# Reshaping a minibinder against a DUF6314 protein

The starting design is a 77-residue minibinder, modelled against a DUF6314 domain-containing protein from Alphaproteobacteria.

Target sequence: MGLLRGASRWRRPDHLRRPMGQCHLRRAGAVMRLDDLRGRWSVERVIEDHRADLTGRFEGEAIWSPDANGLVQTEVGVLHYGSASPMQATRRYLWRAQGEGIAVFFDDARPFHIVPAPGQEALHDCPPDTYRVRYAFTGLDAFTTVWHVTGPRKHMTLTTRFTCKPA

Starting binder: MRDPTLDLFPGARIYPGSVPSSPATRRLIELFYAIYGDGNTDPALEAEFDRLIRENRDDPEFRDMATALGFAEELRP

Backbone model:
Amino acid sequence: MGLLRGASRWRRPDHLRRPMGQCHLRRAGAVMRLDDLRGRWSVERVIEDHRADLTGRFEGEAIWSPDANGLVQTEVGVLHYGSASPMQATRRYLWRAQGEGIAVFFDDARPFHIVPAPGQEALHDCPPDTYRVRYAFTGLDAFTTVWHVTGPRKHMTLTTRFTCKPA
Amino acid sequence: MRDPTLDLFPGARIYPGSVPSSPATRRLIELFYAIYGDGNTDPALEAEFDRLIRENRDDPEFRDMATALGFAEELRP
Repeated sequence: MGLLRGASRWRRPDHLRRPMGQCHLRRAGAVMRLDDLRGRWSVERVIEDHRADLTGRFEGEAIWSPDANGLVQTEVGVLHYGSASPMQATRRYLWRAQGEGIAVFFDDARPFHIVPAPGQEALHDCPPDTYRVRYAFTGLDAFTTVWHVTGPRKHMTLTTRFTCKPA
Repeated sequence: MRDPTLDLFPGARIYPGSVPSSPATRRLIELFYAIYGDGNTDPALEAEFDRLIRENRDDPEFRDMATALGFAEELRP
């Protein structure tokens, strides 16, 4: 039998609690901790494609759910891009505590970025393109990311609002 | 199968159509969020989830979505 990874083998005794992952982004004076992201979030993203002079929108949901080494962010929703017919879109990333910070990886474990302090910028350089992100924590139940993407064929801004879904 | 010409952001996957065409694939997403997002412990939901995977592993649309949600190993016979 192959290795058992994924939901049918995995159980979340801590996630089986009745309260939906109560998204609790900060305490006074505290740094964001990985466990603050646990739970289910509404996702609303605006994509500005400056090169094509187009706007896209994504609406969907994401969860941060535990795995053996931290949390997995899984996102599913619908993308509207320019005049194209709507398309389903997904994302999946691995989130790990790393010292006092948080490192984010692609689902094959290649590095993506380190979550920066609010207002600061992190970089992911994937030639020929460069990806820069800022995080803003706007309350106990919401945060925003802004990605700037530049490259020979890309010039985009992606603004995403994550809002905790109530139980 | 994803269309790589629409890969707008690293790690994103984009599919034709605004929702999956198969009812089973739509239900897979609902159960995934109920069980793993909301932590719903109803054994009937977990049983339905396992049954959906067993019964639909040959459907390419279902396989693609199950893989995207992290269940590639469960799709093996």

The binder lays a short strand along target Q88 and T90, pairing backbone to backbone. Just before that strand, binder F9 sits among target R91, F112, Y131, W147, V149 and L158. The binder's first helix covers target I63, T74 and V76, while its D38 forms a salt bridge with target R40.

All structures and binding outcomes here are a model's predictions, not measurements. Each mutant is compared with the parent, the best design so far. Changes are always in the binder.

## G to L at position 17

Binder G17, just past the strand, forms a backbone hydrogen bond with target Q88. What does leucine do here?

Result: The mutant is predicted to bind far worse. The bond disappears, the binder shifts, and its R13 loses a salt bridge to target D107. The loop may have no room for a bulky side chain.

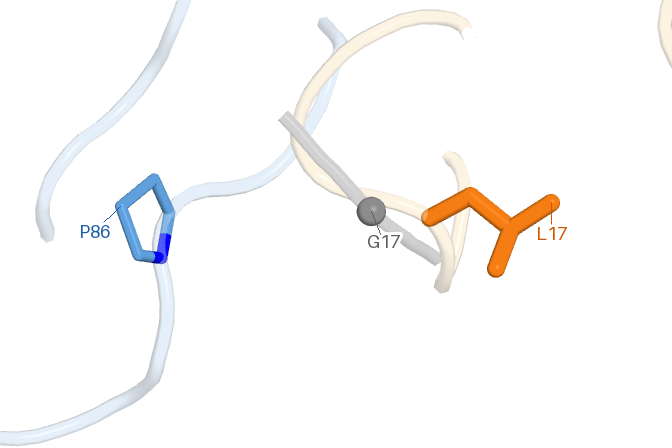
G to L at position 17 near target P86, with the old side chain gray, the new one orange and target residues blue. The close-ups each come from a single predicted structure, whose polar contacts are dashed; the text follows the consensus of the predictions, so the two can differ.

## A to R at position 68, E to V at position 73

Binder A68 rests against target T90, and E73 grazes target L3 and R5. How do arginine and valine compare?

Result: Predicted affinity decreases. R68 bonds to target T90 and pairs with D107, and V73 meets target W10. However, the binder moves and its R13 loses D107, so the new contacts may come at the expense of existing ones.

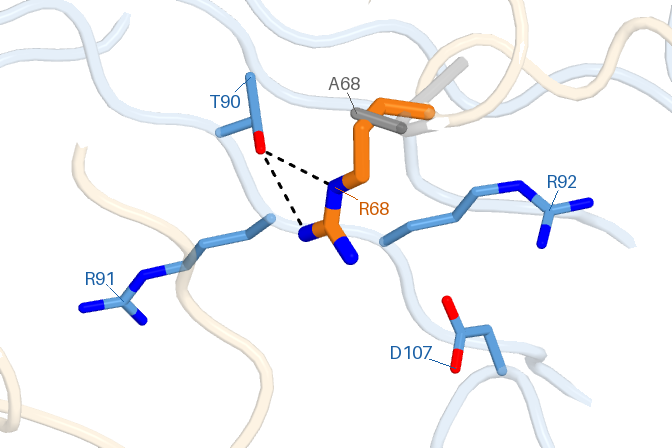
A to R at position 68, with target T90, R91, R92 and D107.

## R to Q at position 13, I to V at position 14

Binder R13 pairs with the backbone of target T90 and forms a salt bridge with D107; I14 lies against target L79 and M87. What follows when both shrink?

Result: This mutant outperforms in silico and becomes the parent. Q13 keeps the backbone bond, V14 keeps L79, and binder A12 settles against target R91. The salt bridge is gone and appears dispensable, though neither change can be credited alone.

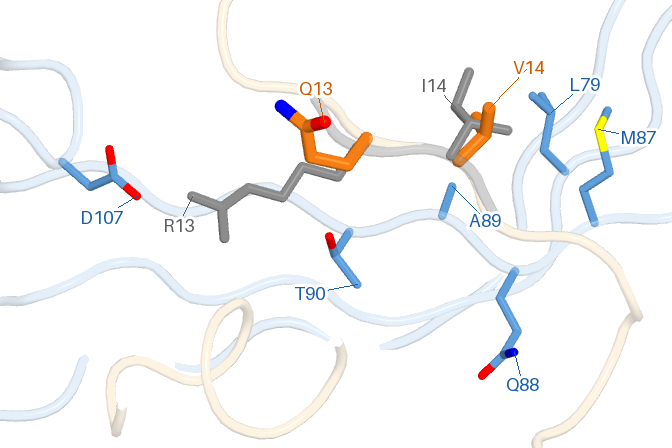
R to Q at position 13 and I to V at position 14, with target L79, M87 to T90 and D107.

## G to A at position 70

Binder G70, in a loop between helices, only brushes target R92. Does one methyl group matter?

Result: By the model, the mutant is much less likely to bind, and no reliable pose emerges. So faint a contact cannot explain this; the turn may need backbone angles that suit glycine.

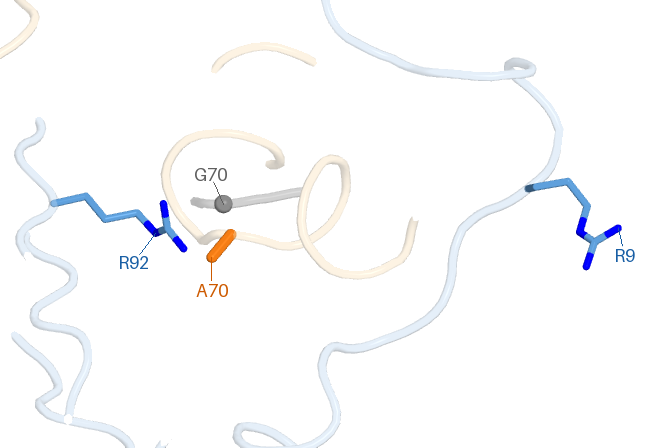
G to A at position 70, with target R9 and R92.

## P to T at position 10, A to H at position 68

Binder P10 nestles against target F106 and Y131, its backbone bonding to Y93. A68 touches target T90. How do polar replacements fare?

Result: Predicted affinity drops sharply, and the model cannot place the binder with confidence. Losing a rigid ring against aromatic residues is a plausible cause, but the histidine may contribute.

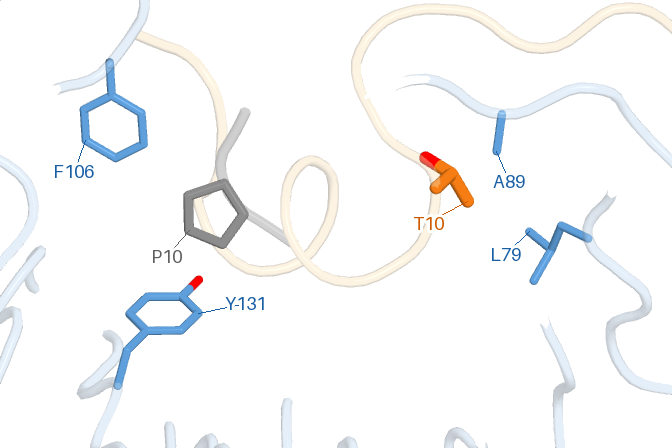
P to T at position 10, laid onto the parent's pose, with target L79, A89, F106 and Y131.

## G to S at position 17

The parent's G17 bonds to the backbone of target Q88. What about small, polar serine?

Result: The mutant underperforms in silico. S17 loses that bond and merely skims target P86 and M87. Even a small side chain seems to disturb this loop.

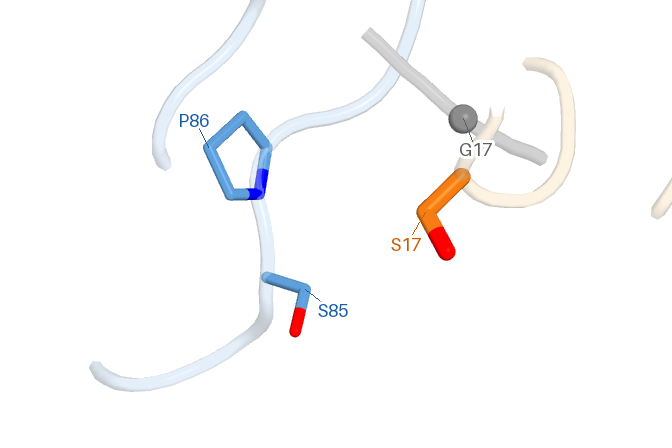
G to S at position 17, with target S85 and P86.

## F to P at position 9, F to N at position 71

Binder F9 fills the largely hydrophobic pocket around target W147, while F71 hardly reaches target W10. What happens without these rings?

Result: Predicted binding is far worse. P9 retains target R91, Y131 and L158 but loses F112, W147 and V149, and the binder shifts. N71 remains peripheral. The underfilled pocket is the likelier cause, although the changes are not separated.

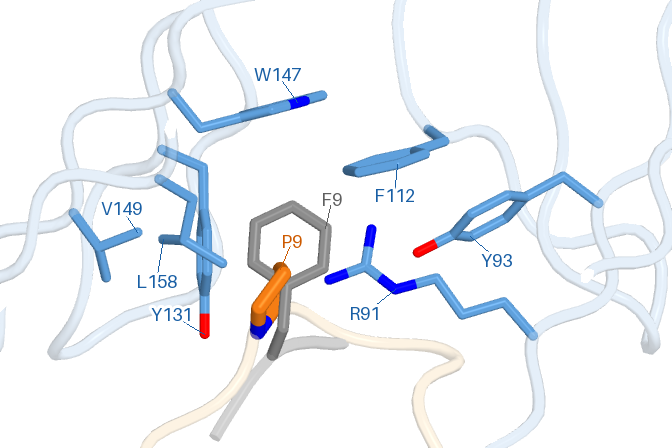
F to P at position 9, with target R91, Y93, F112, Y131, W147, V149 and L158.

## P to V at position 10, F to L at position 49

Binder P10 contacts target Y93, F106 and Y131; F49 has no consistent target contact. Can other hydrophobic residues stand in?

Result: The mutant underperforms badly in silico, with no dependable pose. Valine cannot restrain the backbone as proline does, which may matter, but L49 could also unsettle the binder's fold.

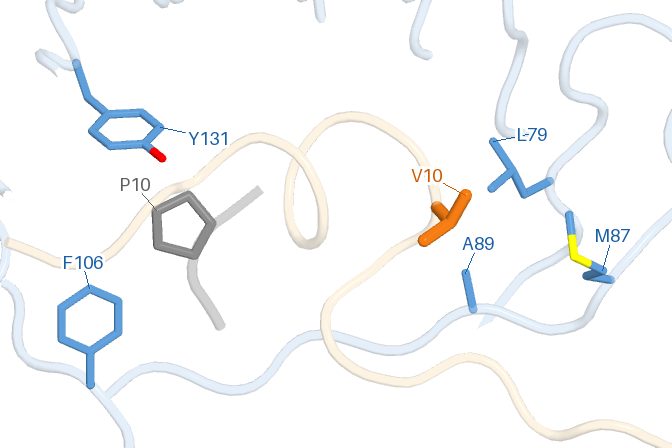
P to V at position 10, laid onto the parent's pose, with target L79, M87, A89, F106 and Y131.

## D to W at position 7

Binder D7 lightly touches target K154. What does a large aromatic side chain bring?

Result: Predicted affinity falls steeply. W7 finds no lasting partner, the binder shifts, and its L6 leaves target M87. An acid probably suits the nearby lysine better.

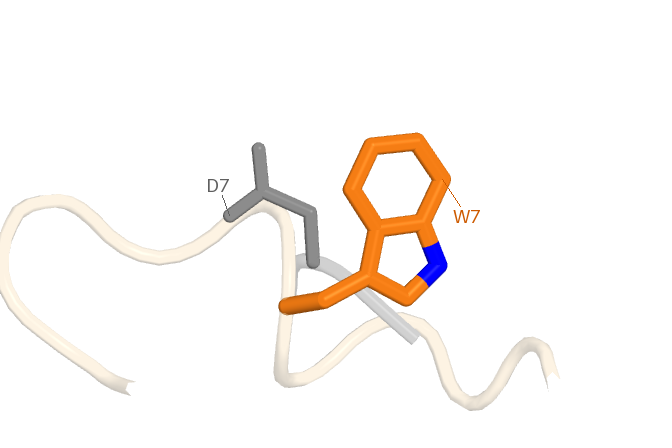
D to W at position 7, with no target residue close enough to draw.

## P to F at position 10, F to E at position 71

Binder P10 lies against the aromatic target residues F106 and Y131, and F71 grazes target W10. How do phenylalanine and glutamate fit?

Result: The model finds this mutant far less likely to bind and gives no trustworthy pose. Each proline replacement has fared poorly, suggesting that its shape matters, but each comes with a second change.

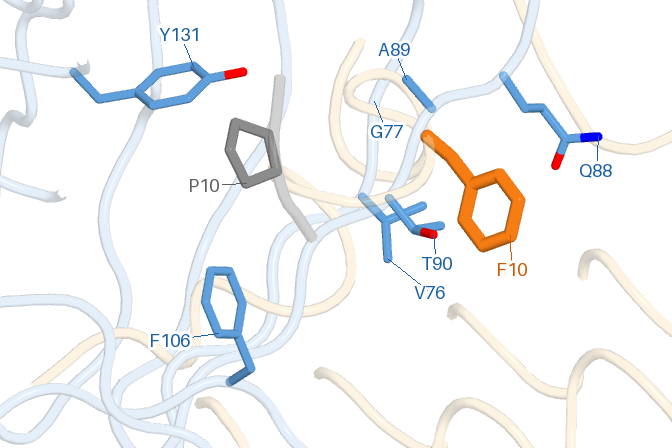
P to F at position 10, laid onto the parent's pose, with target V76, G77, Q88 to T90, F106 and Y131.

## G to A at position 17

Binder G17 pairs with the backbone of target Q88. How does the smallest addition behave?

Result: The mutant is predicted to bind worse. Yet A17 keeps the bond, and binder D7 gains a backbone hydrogen bond to target K154. Contacts do not explain the loss; glycine's conformational freedom may be what leucine, serine and alanine all lack.

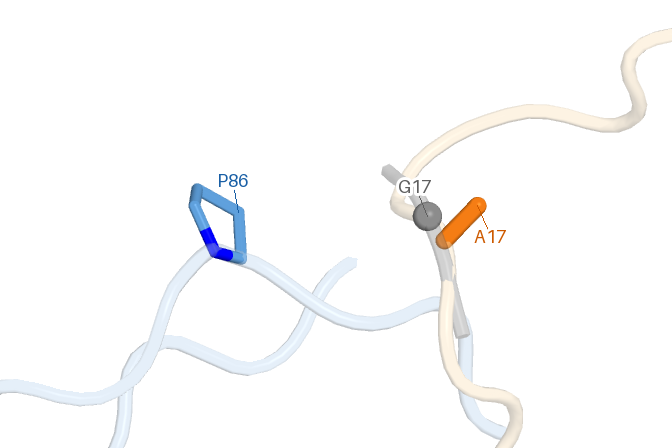
G to A at position 17, beside target P86.

## V to Y at position 14

Binder V14, on the strand, touches target L79. What comes of a much larger side chain?

Result: Predicted affinity increases, and the change is carried forward. Y14 reaches both target L79 and A89, while binder V19 gains a backbone hydrogen bond to target Q88. The ring probably covers this hydrophobic patch more fully.

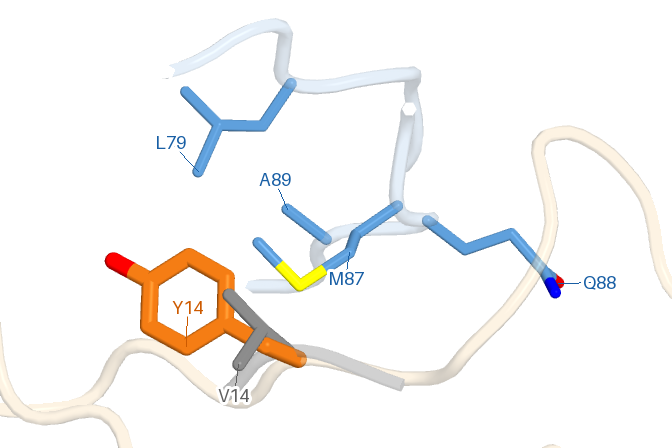
V to Y at position 14, with target L79, M87, Q88 and A89.

## Y to I at position 33

Binder Y33 lies against target R40, E61, I63 and V76, and hydrogen-bonds to the backbones of E61 and V76. What does isoleucine do in its place?

Result: By the model, the mutant is more likely to bind, making it the new parent. I33 keeps only target R40 and I63. The binder shifts, its I29 meets target V76, and its G17 bonds to the backbone of target P86. A compact side chain may let the whole interface seat better.

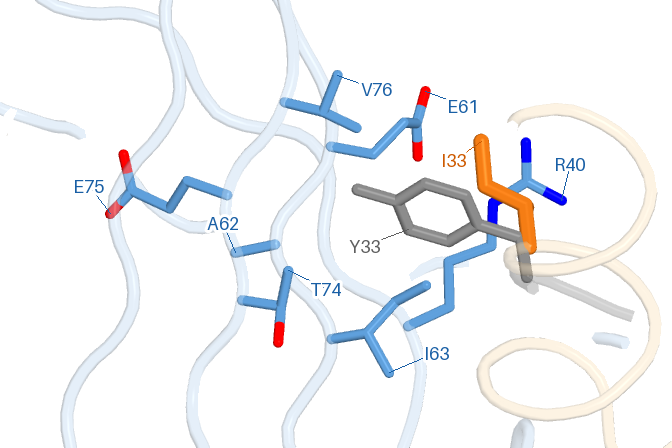
Y to I at position 33, with target R40, E61 to I63 and T74 to V76.

## A to D at position 68, L to A at position 69

Binder A68 sits on target T90, and L69 brushes target T74 and R92. What is the effect of adding an acid and trimming its neighbor?

Result: The mutant is predicted to bind much worse. D68 exchanges its T90 contact for a backbone hydrogen bond to target R92, and A69 stays marginal. Charge may fit poorly here, or L69 may support the binder's fold.

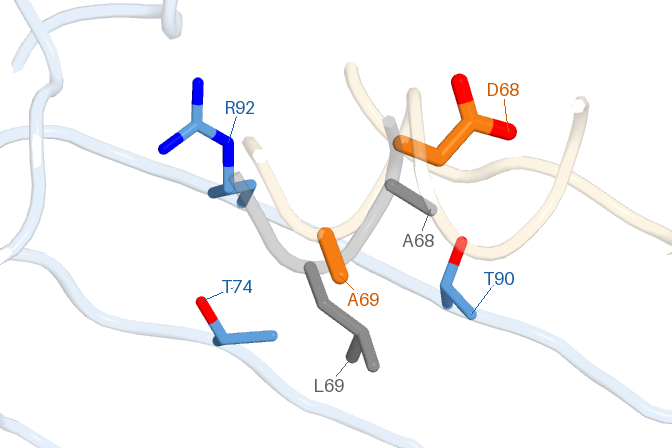
A to D at position 68 and L to A at position 69, with target T74, T90 and R92.

## G to T at position 11

Binder G11 passes lightly over target T90 to Y93 and F106. How does threonine fit?

Result: Predicted affinity decreases greatly. T11 makes no steady contact, and the binder moves, its L6 losing target M87 and its D7 losing target K154. This loop probably runs too close to the target to accept a side chain.

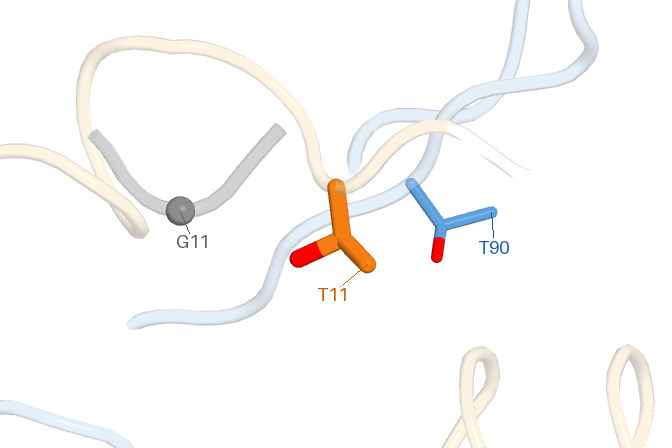
G to T at position 11, with the parent laid onto the new pose, beside target T90.

## G to Y at position 11, I to E at position 35

Binder G11 skims target T90 to Y93 and F106, while I35 grazes target R12 and L16. What do tyrosine and glutamate offer?

Result: The mutant falls far behind in silico, and its pose is uncertain. Crowding at position 11 would agree with the threonine result, though E35 may share responsibility.

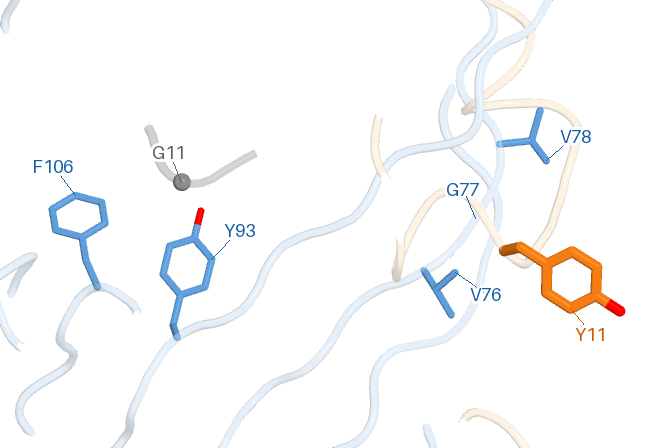
G to Y at position 11, laid onto the parent's pose, with target V76 to V78, Y93 and F106.

## Y to L at position 36

Binder Y36 leans on target R11. Does it matter whether this side chain is aromatic?

Result: Predicted affinity is about the same, so the parent stays. L36 meets target W10 instead. As the binder shifts, its P16 and G17 lose hydrogen bonds while its S18 gains one to target Q88. The gains and losses may cancel.

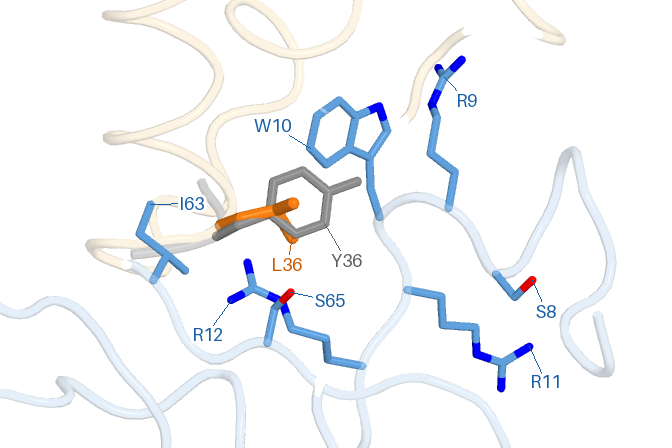
Y to L at position 36, with target S8 to R12, I63 and S65.

## G to A at position 17, L to E at position 69

Binder G17 now bonds to the backbones of target P86 and Q88, and L69 just reaches target T74 and R92. How do alanine and glutamate fare together?

Result: The mutant is far less likely to bind, by the model. A17 keeps Q88 but loses P86, binder P16 and V19 lose their bonds to target Q88, and E69 forms no salt bridge. Alanine alone was unfavorable in an earlier parent, and losing leucine may add to the cost.

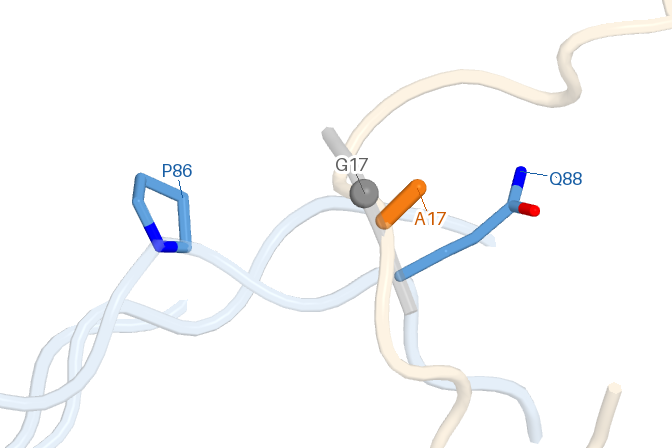
G to A at position 17, with target P86 and Q88.

## The best design and what the target wants

The best design carries R to Q at position 13, I to Y at position 14 (by way of V), and Y to I at position 33. It is predicted to bind far better than the start, with a confidently modelled interface.

Final binder: MRDPTLDLFPGAQYYPGSVPSSPATRRLIELFIAIYGDGNTDPALEAEFDRLIRENRDDPEFRDMATALGFAEELRP

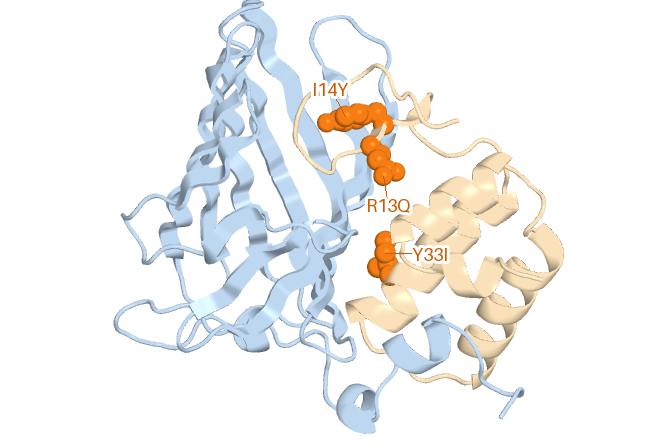
The final complex, with the target pale blue, the binder pale orange and side chains that differ from the start as orange spheres.

The predictions favor a binder whose positions 13 to 17 form backbone hydrogen bonds along target P86 to T90, with an aromatic residue at 14 covering target L79, M87 and A89. They favor keeping F9 in the pocket around target W147 and P10 against target F106 and Y131, though both are tested only in paired changes.

On the binder's first helix, compact, hydrophobic I33 is preferred over tyrosine against target R40 and I63, while position 36 accepts tyrosine or leucine. Binder D7 and D38 supply acids for target K154 and R40.

The predictions disfavor side chains at binder glycines 11, 17 and 70, and tryptophan at 7. More tentatively, they discourage large or charged residues at 68 and replacing L69. Across these mutants, fit and backbone shape appear to matter more than added polar contacts.